User: This site mixes charges of both signs around a small greasy patch, so a binder has to pair each charge with its opposite and still cover the apolar part. The target is a DUF1853 domain-containing protein from Christiangramia, perhaps one domain of it. The binder is a 65-residue minibinder.
Target: MQLEDQFYGFCETPSILTDRVLNEYISFNFPQPKEQFNLSQAQDEVLHPRNSVLGKRMESFFQMAVNQSEEYDLLSSNIQILSDKRTIGELDFLVYDKIRKKPLHVELVYKLYIYIPEFSDEIDRWVGPNRKDSYSEKLAKLQEHQFPLLFKPETNEYLYKLRLKPEDIEQHLCFKAKLFIPEGIRPKDEGIINMDCISGFWYSHEQFLNKNWEDNLFYSPRKQDWSCDPKHNADWMDYDSINAQIKLLFEKEKAPLIWMKSGNEIRSFFVVWW
Starting binder: MTPIEQLQEVAEAIKGAREANSSIAYSGKVSGETAEEIEDVIRKLRFVLLDVYKLILKLEAEEAQ

Computed backbone of the complex, before any changes:
Amino acid sequence: MQLEDQFYGFCETPSILTDRVLNEYISFNFPQPKEQFNLSQAQDEVLHPRNSVLGKRMESFFQMAVNQSEEYDLLSSNIQILSDKRTIGELDFLVYDKIRKKPLHVELVYKLYIYIPEFSDEIDRWVGPNRKDSYSEKLAKLQEHQFPLLFKPETNEYLYKLRLKPEDIEQHLCFKAKLFIPEGIRPKDEGIINMDCISGFWYSHEQFLNKNWEDNLFYSPRKQDWSCDPKHNADWMDYDSINAQIKLLFEKEKAPLIWMKSGNEIRSFFVVWW
Amino acid sequence: MTPIEQLQEVAEAIKGAREANSSIAYSGKVSGETAEEIEDVIRKLRFVLLDVYKLILKLEAEEAQ
């Protein structure tokens, strides 16, 4: 998978947000990426050792998309807010909307969630594949911490240096996601998530082992390639090979994303270790 | 109260505890390191809540027999 595939996959990932969830947020109007990718300039910025972490890589892709856009200018990124020499939080981006002539505070989230139907509330059912985070917990943190941080007194000193007033800044959320469901179960379309984000299935290890995979081919992308469209993948392996790889990942308590080829169709799913 | 109703009350108490901890973590009155420790508690309470819901579902299935 090439850097270009990661970037366009990131850009094409839909927003999880709906009007029902956006009561207090504005969805960021993500700019259309240019058709020609400047690989040489992007490589120096994205492949920096700090971008080996997926979240930092996605932030670099966000900056690239904004910087190449006609709609926006990037004002600042990764703004640490301090109180008494301790970090109390970080603003992701300050962006200028050139069309509307409006400064924006944009928070970026890129997540893959699986659906756990045993939770009573629909919003609580979306959980990370390793169960370290959840959609409802991320929204709570955004509402109670990240967005209020713009209005903290400690932030005013930084904004003053940029000649910005917090009351003039519009707050946007860019929450891109890929969602995975169990077979035979579909989330209720209650406007909790954007159904276009549903990208495949997830299985317990037992469920995966019990399915008949006969002539299918498989691949487990690296985490940095999880944004990619699987149609760009050229490397495929048989069931015995992917199952061996899954077992190795399970020893590290990591749930892999799997791409499966069946004829001309490609499907995506997680297999969980828990 | 039935056992299912008792478990539903336990689930509501756990939800309340998660909300209270979220309010503390994001109050602005704790350090970033302390907020992360509280976030870990909220995550652990999510696991307990899931176990309670699974038990409720199991008991409901047994009553339907």
What does each partner bring to the contact?

Expert: The target offers acidic Glu118, Asp121, Glu137 and Glu144, basic Arg131, Lys132 and Lys141, and apolar Ile116 and Phe119. Two binder helices face them. In helix 1, Lys15 and Arg18 form salt bridges with Asp121 and Glu137, while Tyr26 lies against Lys141, Glu144 and His145. In helix 2, Glu39 pairs with Lys141, Arg46 with Glu137, and Leu50 covers Ile116 and Phe119. The structures and the effects described here all come from computation; they are likely, but no experiment has verified them.

User: Begin with the binder's Arg43, in helix 2. What does R43N do to the starting design?

Expert: It is predicted to destabilize the complex severely, so the starting design remains the incumbent. Arg43 rests against the target's Lys132, and the model gives no reliable placement for Asn43. Asparagine is much shorter, which probably costs reach, though two like charges side by side don't explain why arginine does well here.

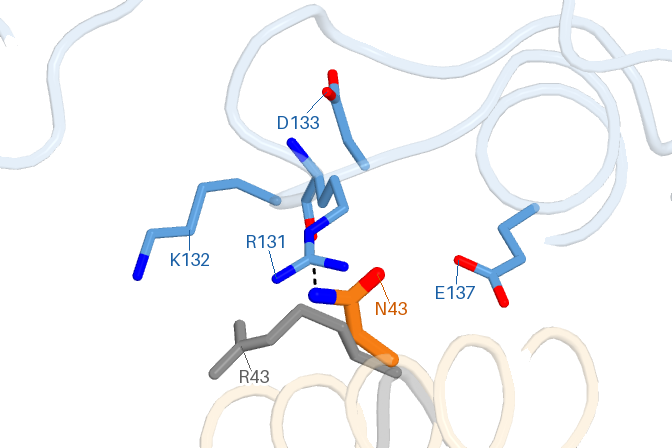
Close-up of R43N, with the old side chain in gray, the new one in orange, and the target's Arg131, Lys132, Asp133 and Glu137 in blue. Throughout, dashed lines are the polar contacts of just the one model drawn; the text goes by what most predictions agree on, which may be fewer bonds.

User: Now a paired variant, G16A/F47D. Residue 16 is in helix 1 and residue 47 in helix 2. How does it compare?

Expert: It outperforms the starting design in silico by a plain margin and becomes the incumbent. Phe47 lies against the target's Arg131; Asp47 forms a salt bridge with it instead. Opposite charge probably suits that arginine better than an aromatic ring does. Residue 16 has no steady target contact before or after, and Leu50 loses its contact with Glu118. Since the edits come together, the gain can't be assigned to either one.

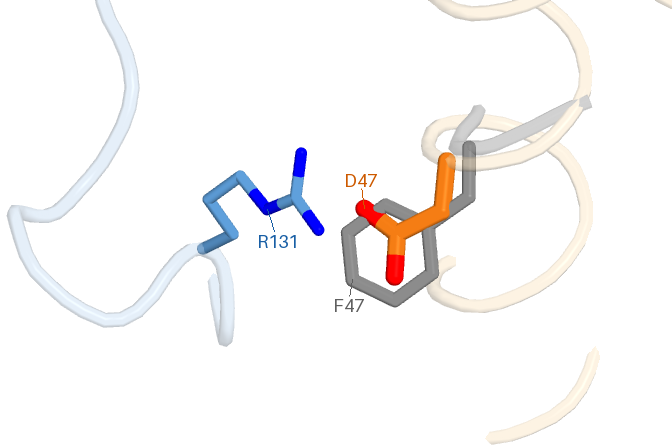
Close-up of F47D beside the target's Arg131.

User: On that background, what about S22M/Y26T, both in helix 1?

Expert: The calculation strongly disfavors this variant, and both edits are dropped. Ser22 hydrogen-bonds to the target's Glu144, whereas Met22 only touches Glu137 and Lys141. Thr26 keeps Tyr26's neighbors, Lys141, Glu144 and His145, and even adds a hydrogen bond to Glu144. A likely factor is the loss of a polar group at 22 and of aromatic bulk at 26, but the pair doesn't show which matters more.

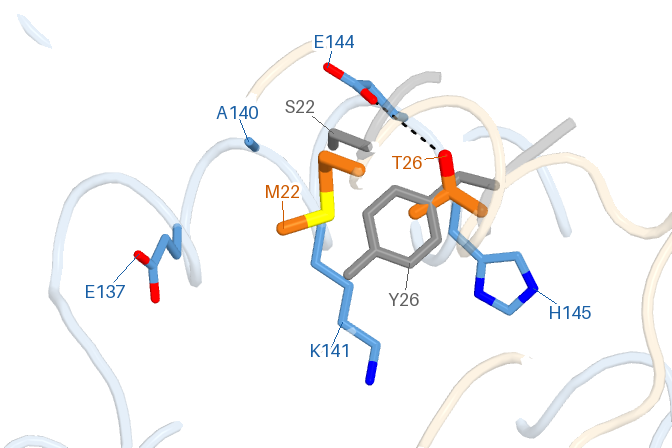
Close-up of S22M and Y26T with the target's Glu137, Ala140, Lys141, Glu144 and His145.

User: Position 47 now holds aspartate. What happens with D47Y?

Expert: The modelled interface deteriorates sharply, so Asp47 stays. Tyr47 still lies against the target's Arg131, but the salt bridge is gone. Nearby, the binder's Arg46 loses its hydrogen bond to the backbone of Arg131 and Leu49 loses Phe119, while Leu50 regains Glu118. The simplest inference is that a neutral ring can't replace the negative charge facing Arg131.

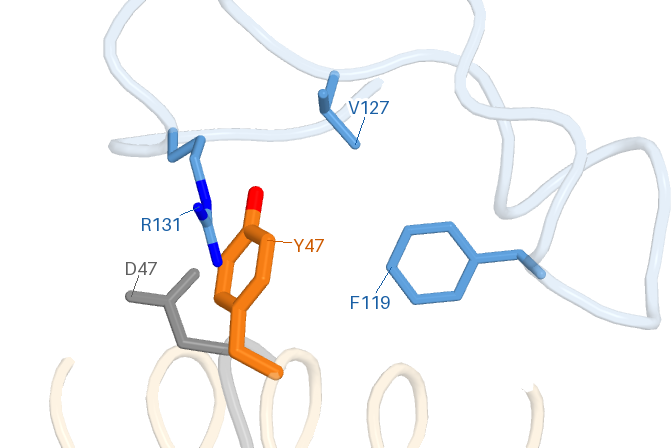
Close-up of D47Y with the target's Phe119, Val127 and Arg131.

User: Return to position 43 with R43G. Does removing the side chain altogether matter?

Expert: Yes: it plainly underperforms the incumbent in silico and is set aside. Arg43 touches the target's Arg131 and Lys132 in this background, and Gly43 has no steady contact with either. Arg46 also loses its contact with Ser134. As with asparagine, the likely cost is the long side chain's reach.

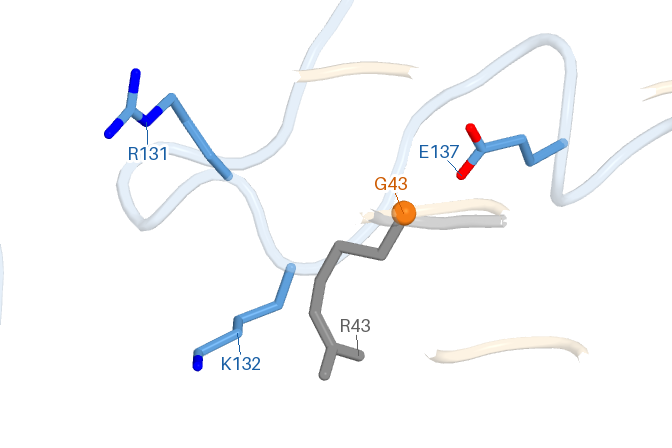
Close-up of R43G with the target's Arg131, Lys132 and Glu137.

User: Consider L50N next, in the middle of the helix 2 contact surface.

Expert: This edit is predicted to be heavily destabilizing, and Leu50 is retained. The leucine covers the target's Ile116 and Phe119, both apolar. No trustworthy position emerges for Asn50, so its contacts can't be read. A polar amide is probably a poor match for that greasy surface.

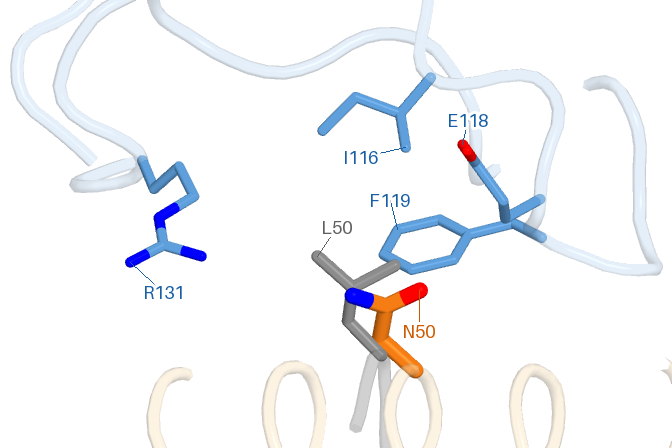
Close-up of L50N with the target's Ile116, Glu118, Phe119 and Arg131.

User: Farther along helix 2, what does K54G/L57V do?

Expert: The variant falls far behind the incumbent in the calculation, and neither edit is kept. Lys54 and Leu57 both lie against the target's Glu118. Gly54 makes no steady contact, and Val57 only grazes that glutamate. Tyr53 gains a hydrogen bond to Ser120, which evidently doesn't compensate. Smaller side chains probably leave Glu118 less covered, though the two losses can't be separated.

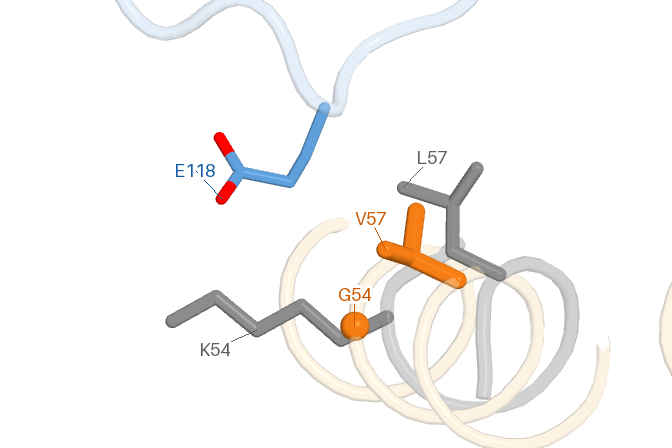
Close-up of K54G and L57V beside the target's Glu118.

User: And R46I/L57W, again in helix 2?

Expert: In silico, it underperforms by a wide margin; the incumbent is unchanged. Arg46 is a hub: it pairs with the target's Glu137, hydrogen-bonds to the backbone of Arg131, and touches Phe119, Asp133 and Ser134. Leu57 covers Glu118. Neither replacement is placed reliably. Isoleucine has no charge to offer Glu137, a probable part of the problem, but the tryptophan may contribute too.

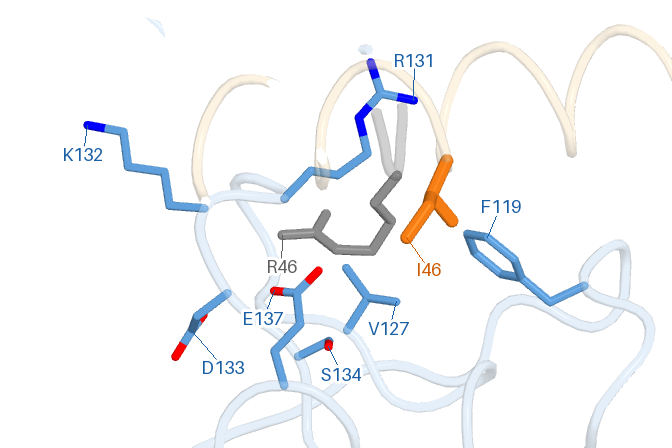
R46I laid onto the earlier design's pose, with the target's Phe119, Val127, Arg131, Lys132, Asp133, Ser134 and Glu137.

User: Now R18K/S23K in helix 1: one basic residue for another, plus a new lysine.

Expert: The modelled interface improves plainly, and this variant becomes the incumbent. Yet the contacts hardly change: Lys18 keeps Arg18's salt bridge with the target's Glu137, and residue 23 stays at the fringe of Glu144. An added positive charge near that glutamate might help, but the contacts don't settle the cause or divide the credit.

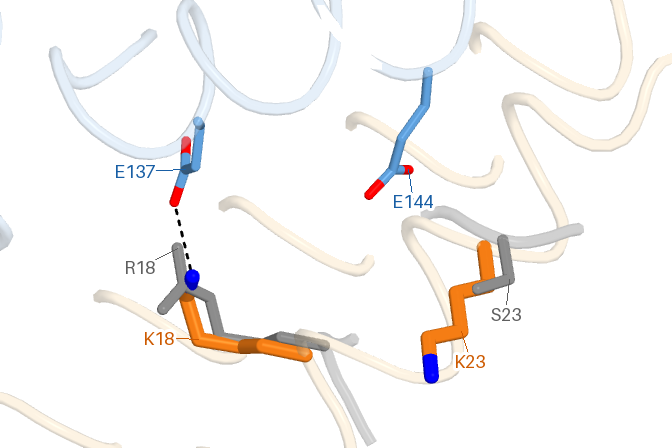
Close-up of R18K and S23K with the target's Glu137 and Glu144.

User: What about Y26V/R43Y, one edit in each helix?

Expert: It is strongly disfavored by the calculation, so Tyr26 and Arg43 both remain. Tyr26 spans the target's Lys141, Glu144 and His145, while Arg43 reaches Arg131 and Lys132. Neither new side chain has a dependable modelled position. Valine is smaller and lacks the aromatic ring, a plausible handicap at 26, but the pair doesn't isolate either edit.

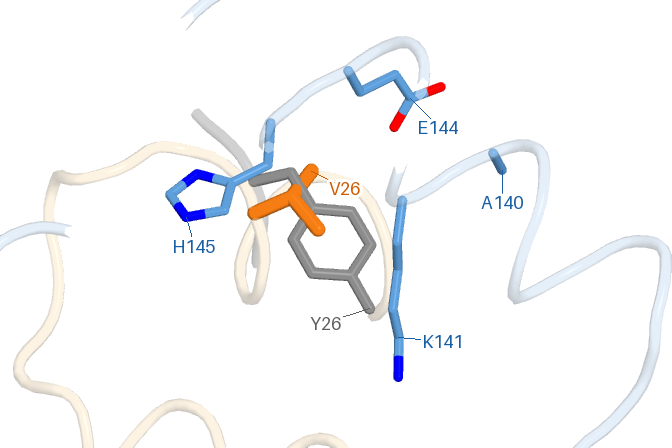
Close-up of Y26V with the target's Ala140, Lys141, Glu144 and His145.

User: Position 50 again, this time with a large aromatic: L50Y?

Expert: The calculation finds it about level with the incumbent, so Leu50 stays. Tyr50 keeps the target's Ile116 and Phe119 and also touches Glu118, Arg131 and Trp274. Tyr53 gains a hydrogen bond to Ser120, but Arg43 loses its contact with Arg131. An aromatic ring can evidently cover this apolar patch, yet the wider contact brings no predicted advantage.

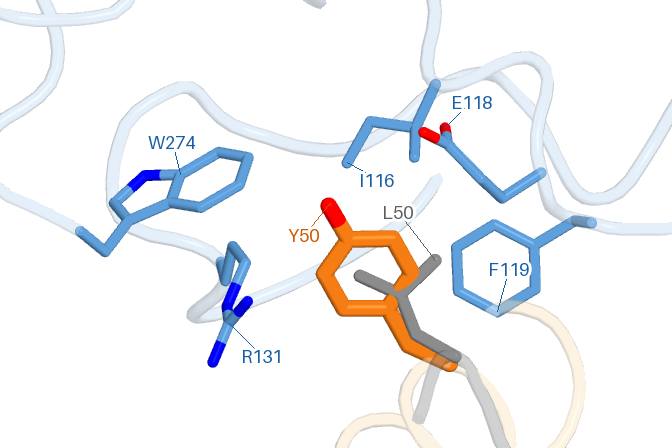
Close-up of L50Y with the target's Ile116, Glu118, Phe119, Arg131 and Trp274.

User: One turn along helix 2, how does Y53D fare?

Expert: It is predicted to stabilize the complex, by a plain margin, and becomes the incumbent. Tyr53 lies against the target's Glu118, Phe119 and Ser120. Asp53 keeps the last two and hydrogen-bonds to both the side chain and the backbone of Ser120. Those polar links probably outweigh the lost ring. Leu50 also regains Glu118, although Arg43 loses Arg131.

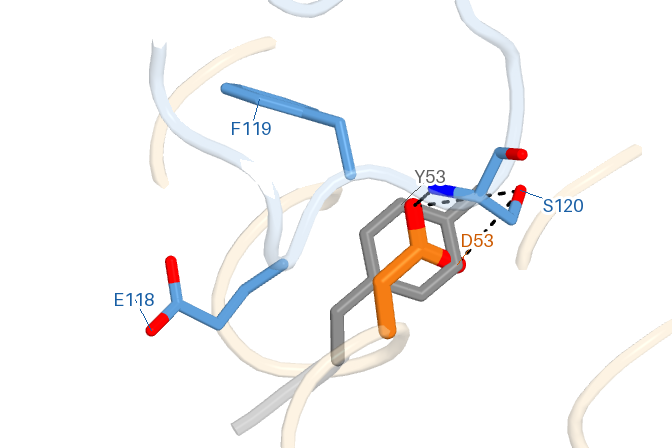
Close-up of Y53D with the target's Glu118, Phe119 and Ser120.

User: Take K18E in helix 1, which reverses the charge.

Expert: The modelled complex deteriorates badly, and Lys18 stays. Its salt bridge with the target's Glu137 disappears, and Glu18 finds no steady partner. Arg46 is disturbed as well: it gives up Glu137 and the backbone of Arg131 for Asp124 and Ser136. Two negative charges facing each other would be expected to repel.

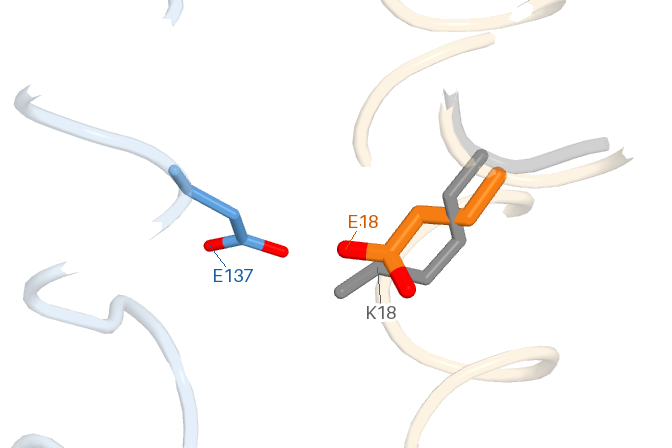
Close-up of K18E beside the target's Glu137.

User: Then E39D/R46A, two edits in helix 2?

Expert: This variant is far worse in silico, leaving the incumbent in place. Glu39 forms a salt bridge with the target's Lys141, and Arg46 has its hub of contacts around Glu137 and Arg131. The model can't place either replacement with confidence. Alanine removes both the charge and the length of Arg46, a likely loss, but the shorter acid at 39 could also contribute.

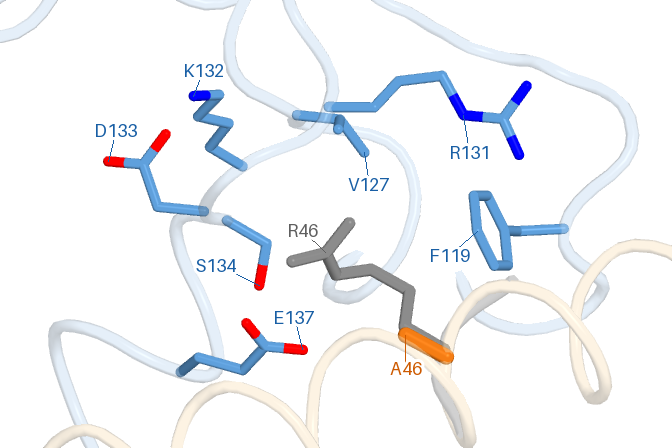
R46A laid onto the earlier design's pose, with the target's Phe119, Val127, Arg131, Lys132, Asp133, Ser134 and Glu137.

User: What does D47P/L49F do, still in helix 2?

Expert: It is predicted to destabilize the complex strongly, so both original residues are kept. Asp47 pairs with the target's Arg131, and Leu49 touches Phe119. No reliable contacts can be read for the new residues. Proline has no charge for Arg131 and tends to disrupt helices, so it is a natural suspect, though the phenylalanine isn't cleared.

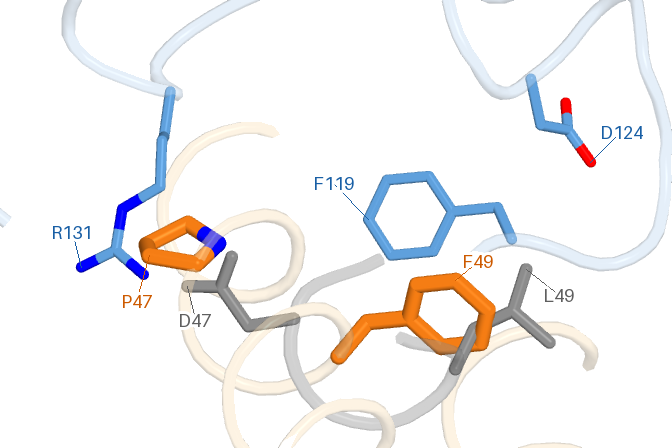
Close-up of D47P and L49F with the target's Phe119, Asp124 and Arg131.

User: How about K23R/D53E, which keeps the charge at both positions?

Expert: The calculation sees no real difference, and the incumbent stands. Arg23 remains at the edge of the target's Glu144, as Lys23 does. Glu53 preserves Asp53's contacts with Phe119 and Ser120, including both hydrogen bonds. Lys15 gains a hydrogen bond to Ser120, while Lys18 and Leu50 each lose a packing contact. Similar chemistry probably explains the similar result.

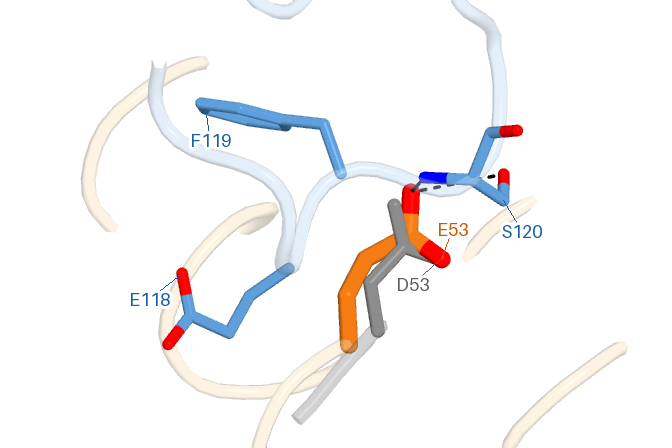
Close-up of D53E with the target's Glu118, Phe119 and Ser120.

User: And K15R/L50F, one edit in each helix?

Expert: It is plainly disfavored by the calculation and isn't adopted. That is hard to read from the contacts, which look richer: Arg15 keeps the salt bridge with the target's Asp121 and adds Asp124 and Ser120, while Phe50 keeps Ile116, Glu118 and Phe119 and adds Arg131. The contacts don't explain the drop or show which edit causes it.

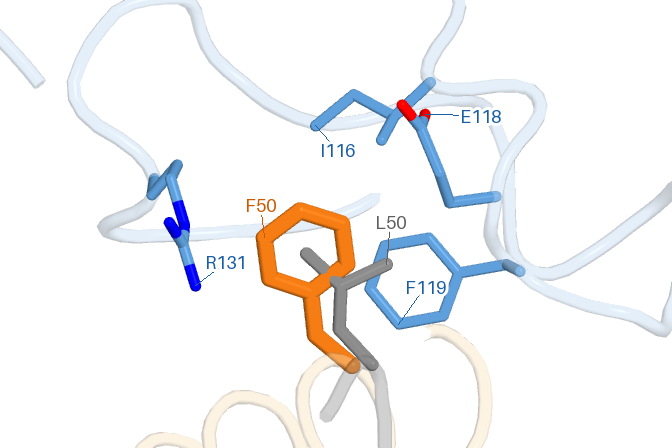
Close-up of L50F with the target's Ile116, Glu118, Phe119 and Arg131.

User: What about I42R/D53H, both in helix 2?

Expert: The variant underperforms severely in silico, and the incumbent holds. Arg42 adds a salt bridge with the target's Glu137, which Ile42 only touches. His53, however, keeps Phe119 and Ser120 without the hydrogen bonds. Ser22 also loses Glu144, and Glu39 loses Lys141. The lost polar links probably outweigh the new one, but the edits aren't separated.

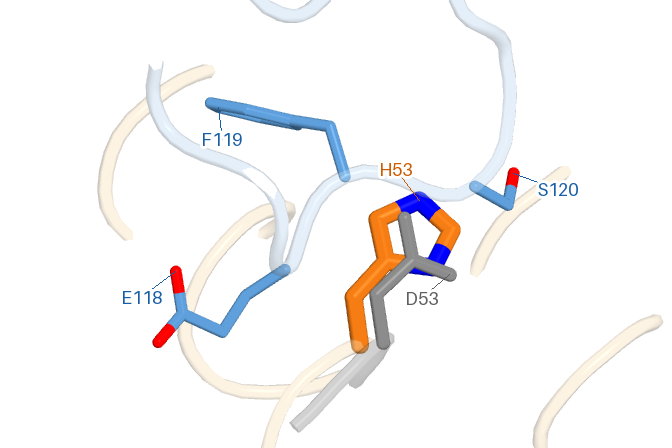
Close-up of D53H with the target's Glu118, Phe119 and Ser120.

User: Which design stands as the best overall?

Expert: It is the one carrying G16A, F47D, R18K, S23K and Y53D, and it is predicted to be far better than the starting design.
Best binder: MTPIEQLQEVAEAIKAAKEANSKIAYSGKVSGETAEEIEDVIRKLRDVLLDVDKLILKLEAEEAQ

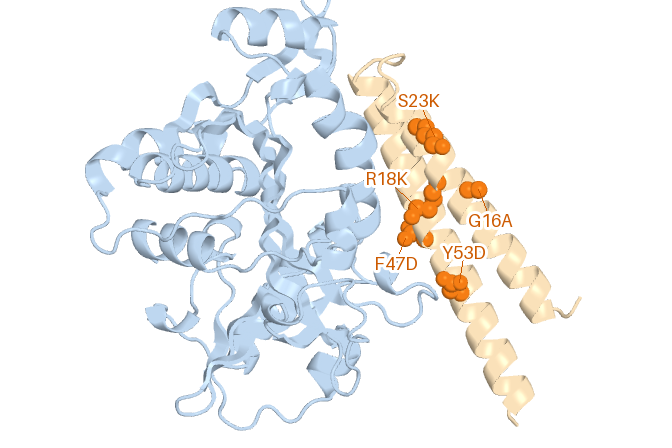
The whole final complex, with the target in pale blue, the binder in pale orange, and the side chains that differ from the start as orange spheres.

User: So what does this target want from a binder?

Expert: The predictions favor matched charges around a compact apolar center. On helix 1, position 18 wants a positive charge for the target's Glu137; lysine serves, and glutamate fails badly. Ser22 and Tyr26 look worth keeping for Glu144 and its neighbors, though every edit there comes in a pair.

On helix 2, position 46 appears to need arginine, since both replacements fail badly, each alongside another edit. Position 47 favors aspartate facing Arg131; tyrosine alone is much worse. Position 43 favors arginine, as asparagine and glycine both lose on their own, even though its neighbors are basic.

Position 50 wants an apolar or aromatic side chain over Ile116 and Phe119. Leucine and tyrosine score alike, asparagine fails, and phenylalanine is unresolved because it comes with K15R. Position 53 favors a short acid that hydrogen-bonds to Ser120, with glutamate apparently equivalent. Lys54 and Leu57 seem to matter together over Glu118.

What to avoid is a negative charge facing Glu137, a polar amide over the apolar patch, and trimming the long side chains that reach the target. More contacts don't guarantee a better prediction, as position 50 shows. One loose end is the binder's Glu12, which sits near the target's Asp121 with the same charge; no variant tests it.